Tuning a nanobody against a DUF4296 protein

The starting design is a 117-residue nanobody that rests its three binding loops, CDR1, CDR2 and CDR3, against helices of the DUF4296 domain-containing protein from Rubricoccus marinus. All structures and outcomes here are computed rather than measured, so every effect on binding is a prediction.

Target sequence: MKTPLALSTMLLLAACGESPEASGEEGAVPTDTTLAIILADLHLADARAETTGEPLDSLRALAFAHHGTDSVAVERRLREHSEQPEDVSALFGAVQDILRRPTTQTP

Starting nanobody: QVQLQESGGGLVEAGGSLRLSCLGSGLTLIILSMGWFRQAPGKEREFVASIRGFTGSTNYADSVKGRFTISRDNAKNTVYLQMSSLKPEDTAVYYCAGNGISGSYVWGQGTQVTVSS

Predicted starting complex, target first:
Amino acid sequence: MKTPLALSTMLLLAACGESPEASGEEGAVPTDTTLAIILADLHLADARAETTGEPLDSLRALAFAHHGTDSVAVERRLREHSEQPEDVSALFGAVQDILRRPTTQTP
Amino acid sequence: QVQLQESGGGLVEAGGSLRLSCLGSGLTLIILSMGWFRQAPGKEREFVASIRGFTGSTNYADSVKGRFTISRDNAKNTVYLQMSSLKPEDTAVYYCAGNGISGSYVWGQGTQVTVSS
């Protein structure tokens, strides 16, 4: 079985057969996990600077460079999410999870 | 686009207590840590205490360790400074500050604390 598409034609599913899982309408936008990872790395850079005395600006610059972004782009992306409180809440929770904050619900 | 507003300052006798509050508004997810600084007349502004935004780790100036406690209520977007065993040398304008992702600090307007002997 091959899908020999030579141009950027939109690839439609070639096999169906599967029961599509429920395709019901979802009320929430998926969490922006890429942004959550960037924010978590910035928090870790700050924590490292406080612990080691390394220059904070240098550690933040490495985090931005690793993600191919900068503070202006991150702030803009956050502002877009801030128009929808569910997005902000989900993003906050995702950052907490990445920083491995212990959950208090289950020991 | 972040704004910080302090409250809770006032006049208190030596040995007394006060709680300062700092309410954040706007795009507060850009703030990575929050803290308190103070400036007495004729002196430079000095660090008092800080708290990291997600881990809750705290740091204190030596002059206030054991007497001041910084805490955070994420649901209210508020940082507190509980001050106890106050001394006349704690008299100052207290500023709330946040360190943002750009490296800049966001500052509140300050609240006066006066400790009388």
């Amino acid at each position: 079985m091959k899908t020999p598409l030579a141009l950027s034609t939109m690839l439609l599913l070639a096999a169906c057969g599967e029961s599509p899982e429920a395709s019901g309408e979802e009320g929430a936008v998926p969490t922006d996990t890429t942004l959550a990872i960037i924010l978590a790395d910035l928090h870790l850079a700050d924590a490292r600077a406080e612990t080691t005395g390394e220059p904070l600006d240098s550690l933040r610059a490495l985090a931005f460079a690793h993600h191919g972004t900068d503070s202006v782009a991150v702030e803009r992306r956050l502002r877009e999410h801030s128009e929808q409180p569910e997005d902000v809440s989900a993003l906050f929770g995702a950052v907490q999870d990445i920083l491995r904050r212990p959950t208090t619900q289950t020991p | 686009q972040v704004q910080l507003q302090e409250s809770g300052g006032g006049l208190v006798e030596a040995g007394g207590s006060l709680r300062l509050s700092c309410l954040g508004s706007g795009l507060t997810l850009i703030i990575l840590s929050m803290g308190w600084f103070r400036q007495a007349p004729g002196k430079e502004r000095e660090f008092v205490a800080s708290i990291r935004g997600f881990t809750g780790s705290t740091n204190y100036a030596d002059s206030v360790k054991g007497r001041f406690t910084i805490s955070r209520d994420n649901a209210k977007n508020t940082v507190y400074l509980q001050m106890s065993s106050l001394k006349p040398e704690d008299t100052a304008v207290y500023y709330c500050a946040g360190n943002g992702i750009s490296g800049s600090y966001v500052w509140g307007q300050g609240t006066q604390v006066t400790v009388s002997s």

Numbering is sequential along each chain and follows no antibody scheme. In CDR1, Leu27, Leu29 and Ile30 together cover target Glu75, Leu78 and Arg79, while Leu32 meets target Leu42, His43 and Asp46. In CDR2, Arg52 forms a salt bridge with target Glu50, and Phe54 lies against target His43, Phe92, Val95, Gln96 and Leu99. CDR3 hydrogen-bonds to target Arg60 and sets Ile101 against target Leu42, Ser71 and Val74. This design is the running best, the parent of each mutant until a better one replaces it.

What do Leu29Ile, Ile31Phe, Asn99Ser and Ile101Phe do together? The mutant ranks worse. Both new rings find hydrophobic partners, including target Leu39 and Leu78, but the pose shifts. Binder position 29 lets go of target Leu78, and position 99 loses its hydrogen bond to target Arg60. The added packing may not repay these losses, though no single substitution can be blamed.

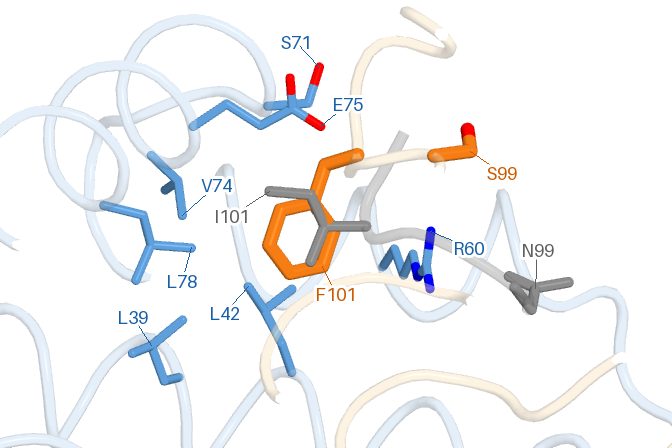
Ile101Phe and Asn99Ser, with old side chains gray, new ones orange, and target residues including Leu42, Arg60 and Leu78 blue. Throughout, dashed lines are the polar contacts of just the one model drawn; the discussion ignores those that don't recur across predictions.

How does Leu32Gln in CDR1 fare? It comes out behind the running best. Leucine touches target Leu42, His43 and Asp46, whereas glutamine keeps only Leu42, and neighboring CDR1 contacts slip too. A polar amide probably fills this spot less well than a branched hydrocarbon.

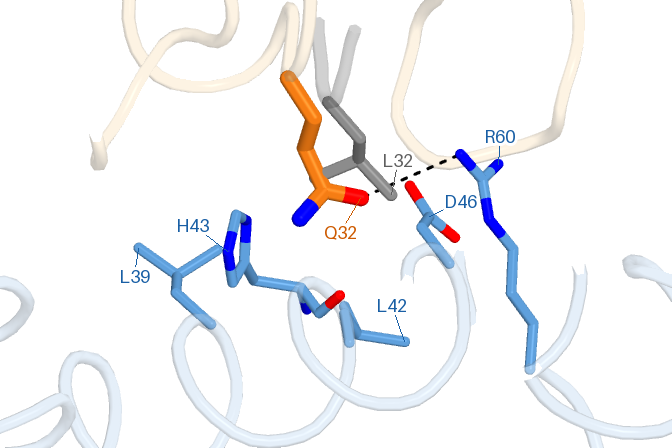
Leu32Gln beside target Leu42, His43 and Asp46.

What follows from Arg52Asn in CDR2? This mutant is inferior by the score. The shorter, neutral asparagine hydrogen-bonds to target His43 but gives up the contact with Ala47 and the salt bridge to Glu50. This suggests that arginine's reach and charge are worth more than the new hydrogen bonds.

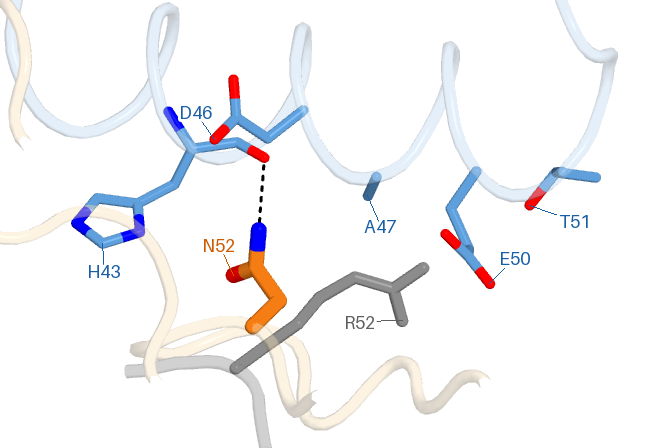
Arg52Asn with target His43, Ala47 and Glu50.

Where do Leu32Val, Arg52Leu, Ser102Gln and Gly103Thr leave the design? It ranks far worse, and the nanobody cannot be placed reliably on the target. Leucine cannot keep the salt bridge to target Glu50, a plausible contributor that cannot be separated from the other substitutions.

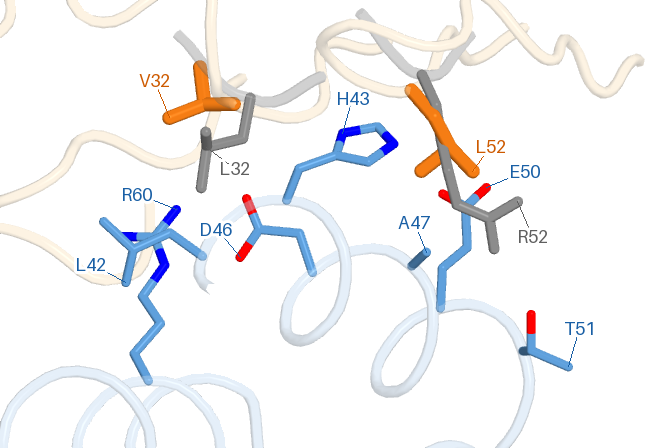
Arg52Leu and Leu32Val near target Leu42, His43, Asp46 and Glu50.

What about Ile31Gln, Phe54Asp, Ser102Tyr and Gly103Asp? The combination comes out far behind, with no dependable binding arrangement. Of the replaced binder residues, only Phe54 makes substantial contact. Putting a charged aspartate against its largely hydrophobic patch is likely costly, although the others may contribute.

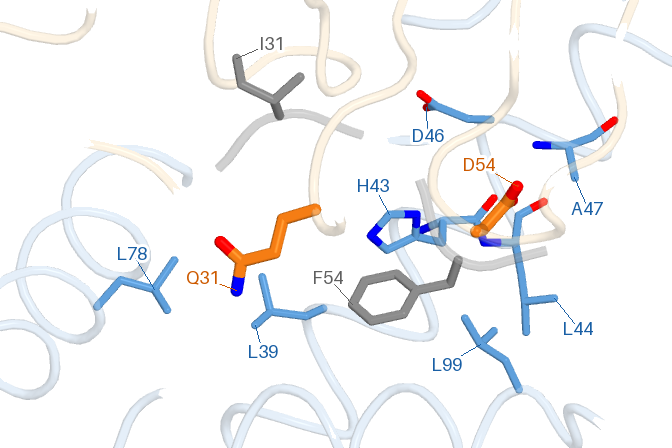
Phe54Asp and Ile31Gln, with the mutant laid onto the earlier pose, near target His43, Leu78 and Leu99.

How do Leu27Val, Ile31Leu, Leu32Tyr and Phe54Gln compare with the running best? By the score the mutant is far inferior, and its placement is uncertain. Three of the binder's packing residues change at once, becoming shorter at 27, bulkier at 32 and polar at 54. Any of these could spoil the fit.

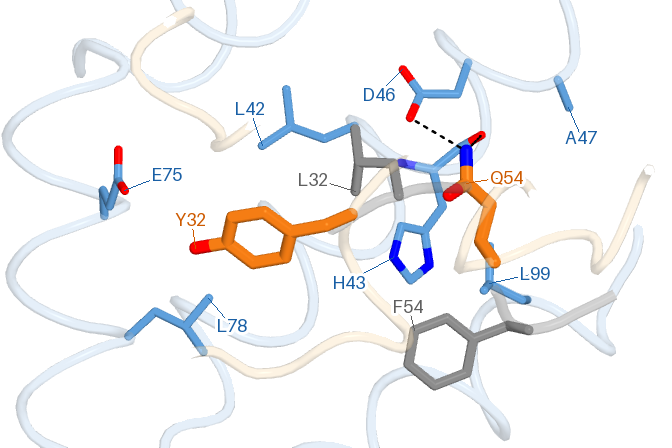
Phe54Gln and Leu32Tyr with target Leu42, His43, Asp46 and Leu99.

What happens with Leu27Pro, Ile31Leu, Gly53Pro and Phe54Tyr? The mutant ranks better and becomes the running best, carrying all four forward. The pose shifts, and CDR1 trades contacts around target Glu75 and Leu78 for another patch. Binder Pro27 meets target Ser82, Pro85 and Val88, while binder Ile30 and Leu31 meet target Val88 and Phe92. Binder Tyr54 keeps most of the old ring's partners and has a backbone hydrogen bond to target Gln96, whereas binder Pro53 only grazes target His43. The prolines may stiffen their loops, but the credit belongs to the set.

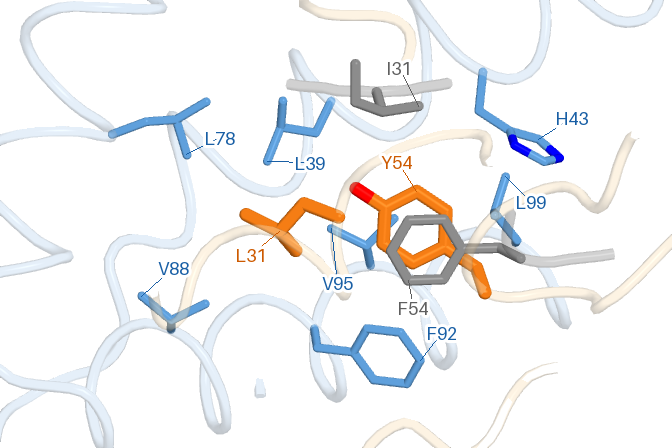
Phe54Tyr and Ile31Leu among target His43, Val88, Phe92, Val95 and Leu99.

What does Thr28Leu in CDR1 do? It comes out ahead and is kept. Threonine only brushes target Leu78, Ser82 and Val88, while leucine settles against all three. The longer, nonpolar side chain seems to fill a mostly hydrophobic space that threonine leaves open.

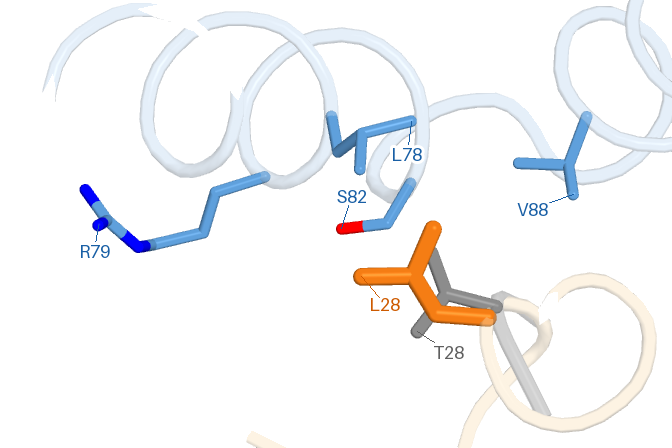
Thr28Leu facing target Leu78, Ser82 and Val88.

How does Pro27Leu, which restores the starting residue, fare here? It ranks far worse. Leucine retains target Pro85 but loses Ser82 and Val88, and binder Leu31 also parts from Val88. This single reversal shows that proline matters in the present design, perhaps by shaping CDR1 for its new patch.

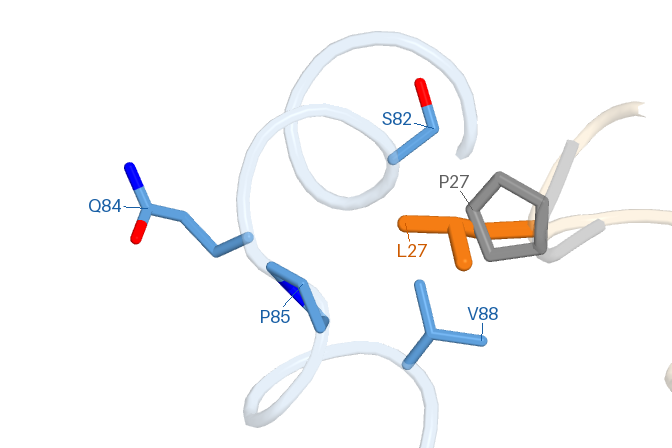
Pro27Leu, with the old binder laid onto the new pose, beside target Ser82, Pro85 and Val88.

What is the effect of Leu28Ala? The mutant falls far behind in the prediction. Alanine still touches target Ser82 but no longer reaches Leu78 or Val88. This supports the idea that hydrophobic reach is what makes leucine useful here.

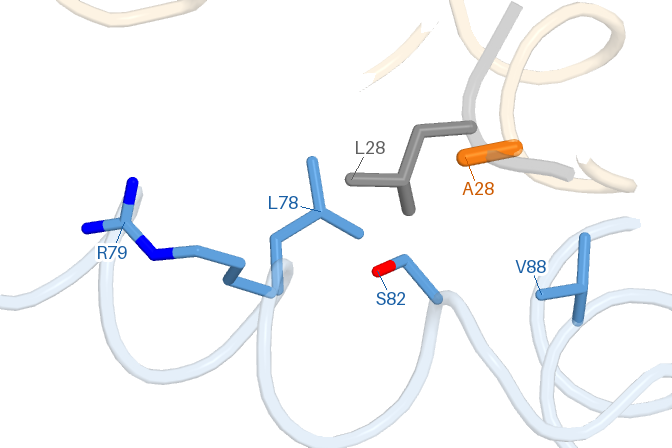
Leu28Ala with target Leu78, Ser82 and Val88.

What comes of Leu28Pro, Tyr54Phe, Asn99Asp and Ser102Asp? The result is far inferior by the score. Binder positions 28 and 54 keep their partners, but Pro27 loses its packing and position 102 its hydrogen bonds to target Glu75. Binder Asp99 gains a salt bridge to target Arg60 while sitting near the like charge of target Asp46. Repulsion and lost contacts may together outweigh that bridge.

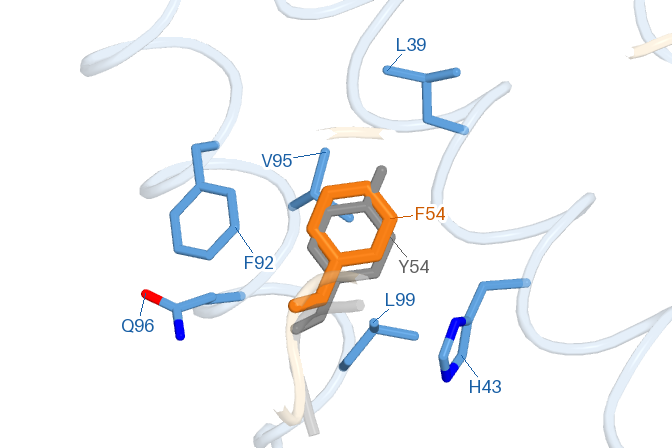
Tyr54Phe against target His43, Phe92, Val95, Gln96 and Leu99.

Where does Leu28Phe rank? It ranks far worse than the running best. The ring keeps only target Val88, and neighboring binder Pro27 loses target Pro85 and Val88. Being hydrophobic is apparently not enough, since this site seems to select for size and shape as well.

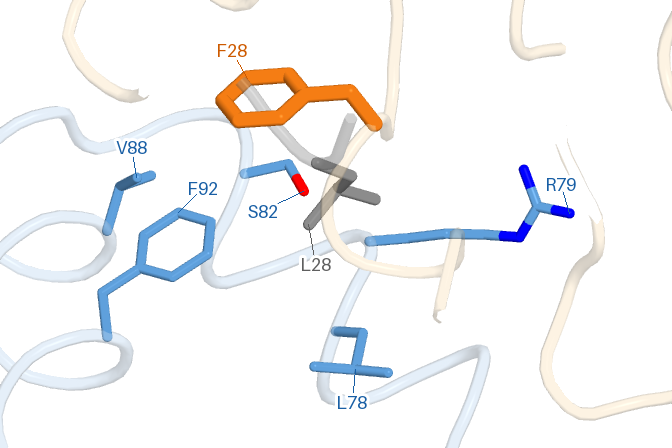
Leu28Phe near target Leu78, Ser82, Val88 and Phe92.

How do Pro27Val, Leu31Met, Tyr54Phe and Ser102Gly perform together? They come out far behind, leaving no trustworthy pose from which to read contacts. Losing the proline is one suspect, given the Pro27Leu result. Glycine also lacks the hydroxyl that binder Ser102 offers target Glu75, but neither change is isolated here.

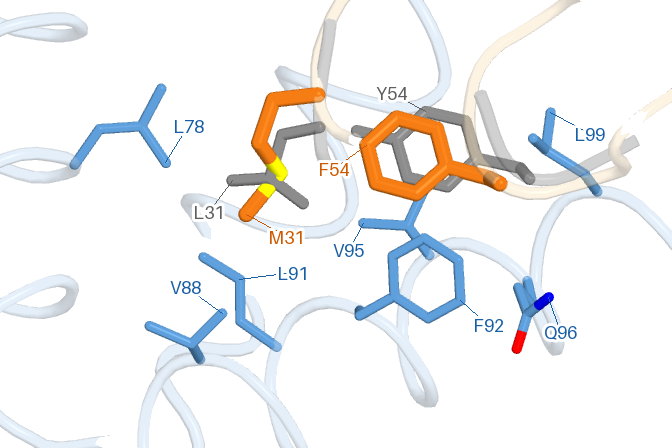
Tyr54Phe and Leu31Met with target Val88, Phe92, Val95 and Leu99.

What does Arg52Ile do alone? It is far inferior by the score, and no convincing complex emerges. In the running best, the arginine lies along target His43 and Ala47 and pairs with Glu50. Isoleucine, like asparagine earlier, is shorter and uncharged, which again points to the salt bridge as an anchor.

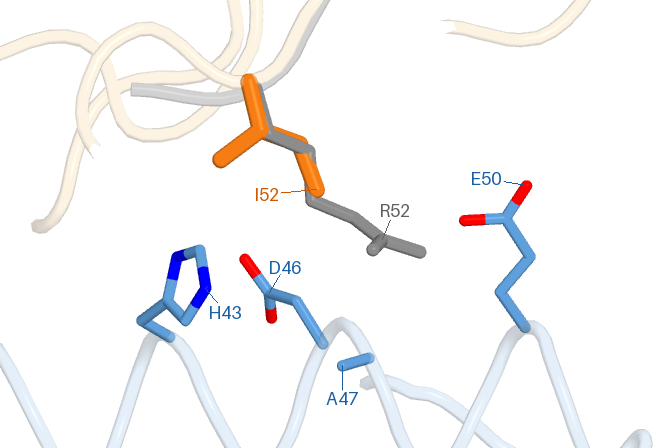
Arg52Ile, with the mutant laid onto the earlier pose, beside target His43, Asp46, Ala47 and Glu50.

What about Ile101Val in CDR3? The mutant is superior by the score and becomes the running best. Valine, one carbon smaller, keeps target Leu42, Phe64, Ser71 and Val74 and the backbone hydrogen bond to Arg60, but drops Glu75 and Leu78. Binder Thr55 gains target His43, while binder Ser102 loses its backbone hydrogen bond to target Glu75. These contacts do not clearly explain the gain.

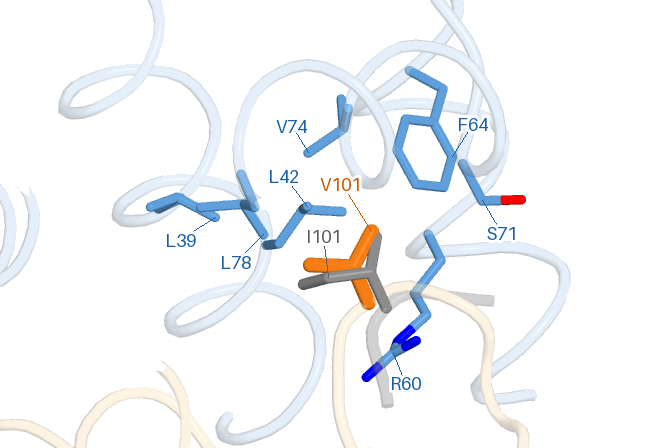
Ile101Val among target Leu42, Arg60, Phe64, Ser71 and Val74.

How does Asn59His in CDR2 compare? It comes out about level, so asparagine stays. The hydrogen bond to target Glu50 fades to a glancing touch, while binder Val101 picks up target Glu75. Either that bond contributes little or the new contact offsets its loss.

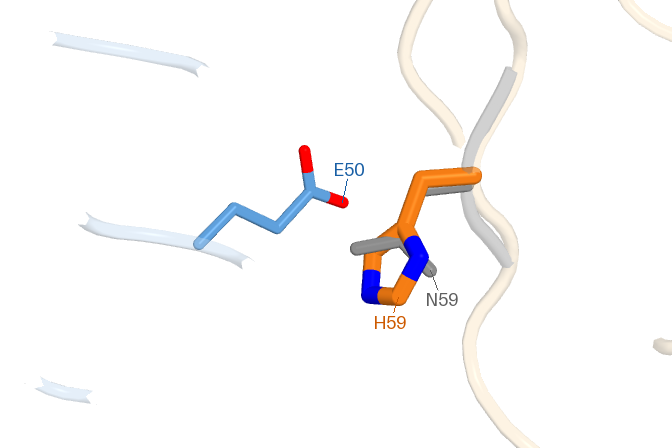
Asn59His beside target Glu50.

What results from Leu28Ile, Arg52Ser, Tyr54Phe and Val101Phe? The mutant ranks far worse, and its position on the target is unresolved. Contact residues change in all three loops. Removing the arginine is a likely cause, given the single substitutions at 52, though the others may add to it.

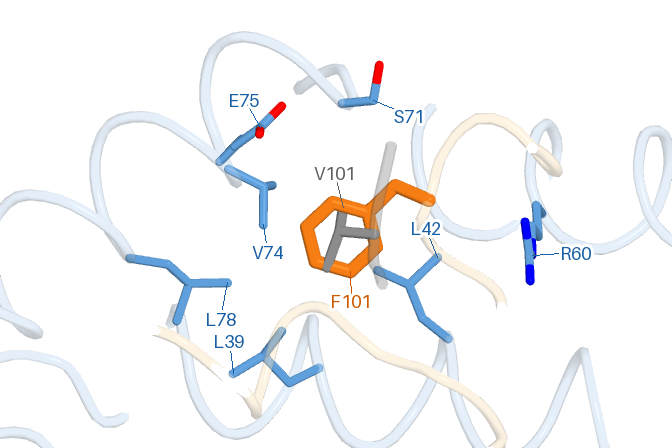
Val101Phe with target Leu42, Arg60, Ser71, Val74 and Leu78.

The best design overall carries Leu27Pro, Thr28Leu, Ile31Leu, Gly53Pro, Phe54Tyr and Ile101Val. It ranks far better than the start, and its interface is predicted with confidence.

Final nanobody: QVQLQESGGGLVEAGGSLRLSCLGSGPLLILLSMGWFRQAPGKEREFVASIRPYTGSTNYADSVKGRFTISRDNAKNTVYLQMSSLKPEDTAVYYCAGNGVSGSYVWGQGTQVTVSS

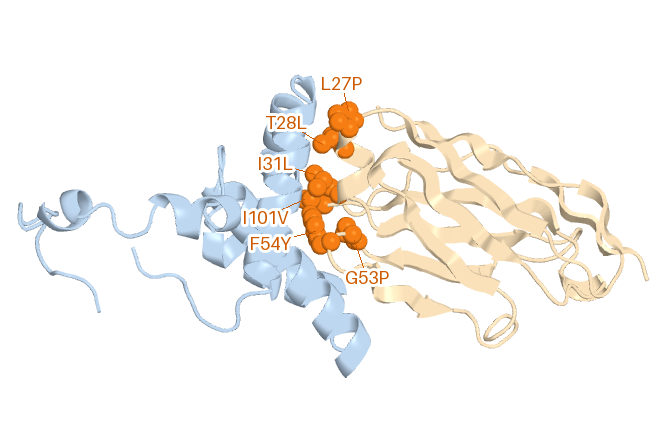
The whole final complex, with the target pale blue, the binder pale orange, and side chains that differ from the start as orange spheres.

Against this target, the predictions favor a well-fitted hydrophobic CDR1. That means proline at binder position 27 against target Ser82, Pro85 and Val88, and leucine at 28 reaching target Leu78 and Val88, with binder Ile30 and Leu31 covering target Val88 and Phe92. In CDR2 they favor arginine at 52 to pair with target Glu50, and probably an aromatic ring at 54 for the patch around target His43 and Phe92, although that position is never changed alone. In CDR3 they prefer a compact valine at 101, with backbone hydrogen bonds to target Arg60.

The predictions argue against shorter, neutral side chains at binder position 52, against leucine at 27 once CDR1 has shifted, and against alanine, threonine or phenylalanine at 28. Aspartate or glutamine at 54 and phenylalanine at 101 also look unfavorable, though only on the evidence of combined substitutions. Throughout, fit and charge pairing appear to count for more than simply adding contacts.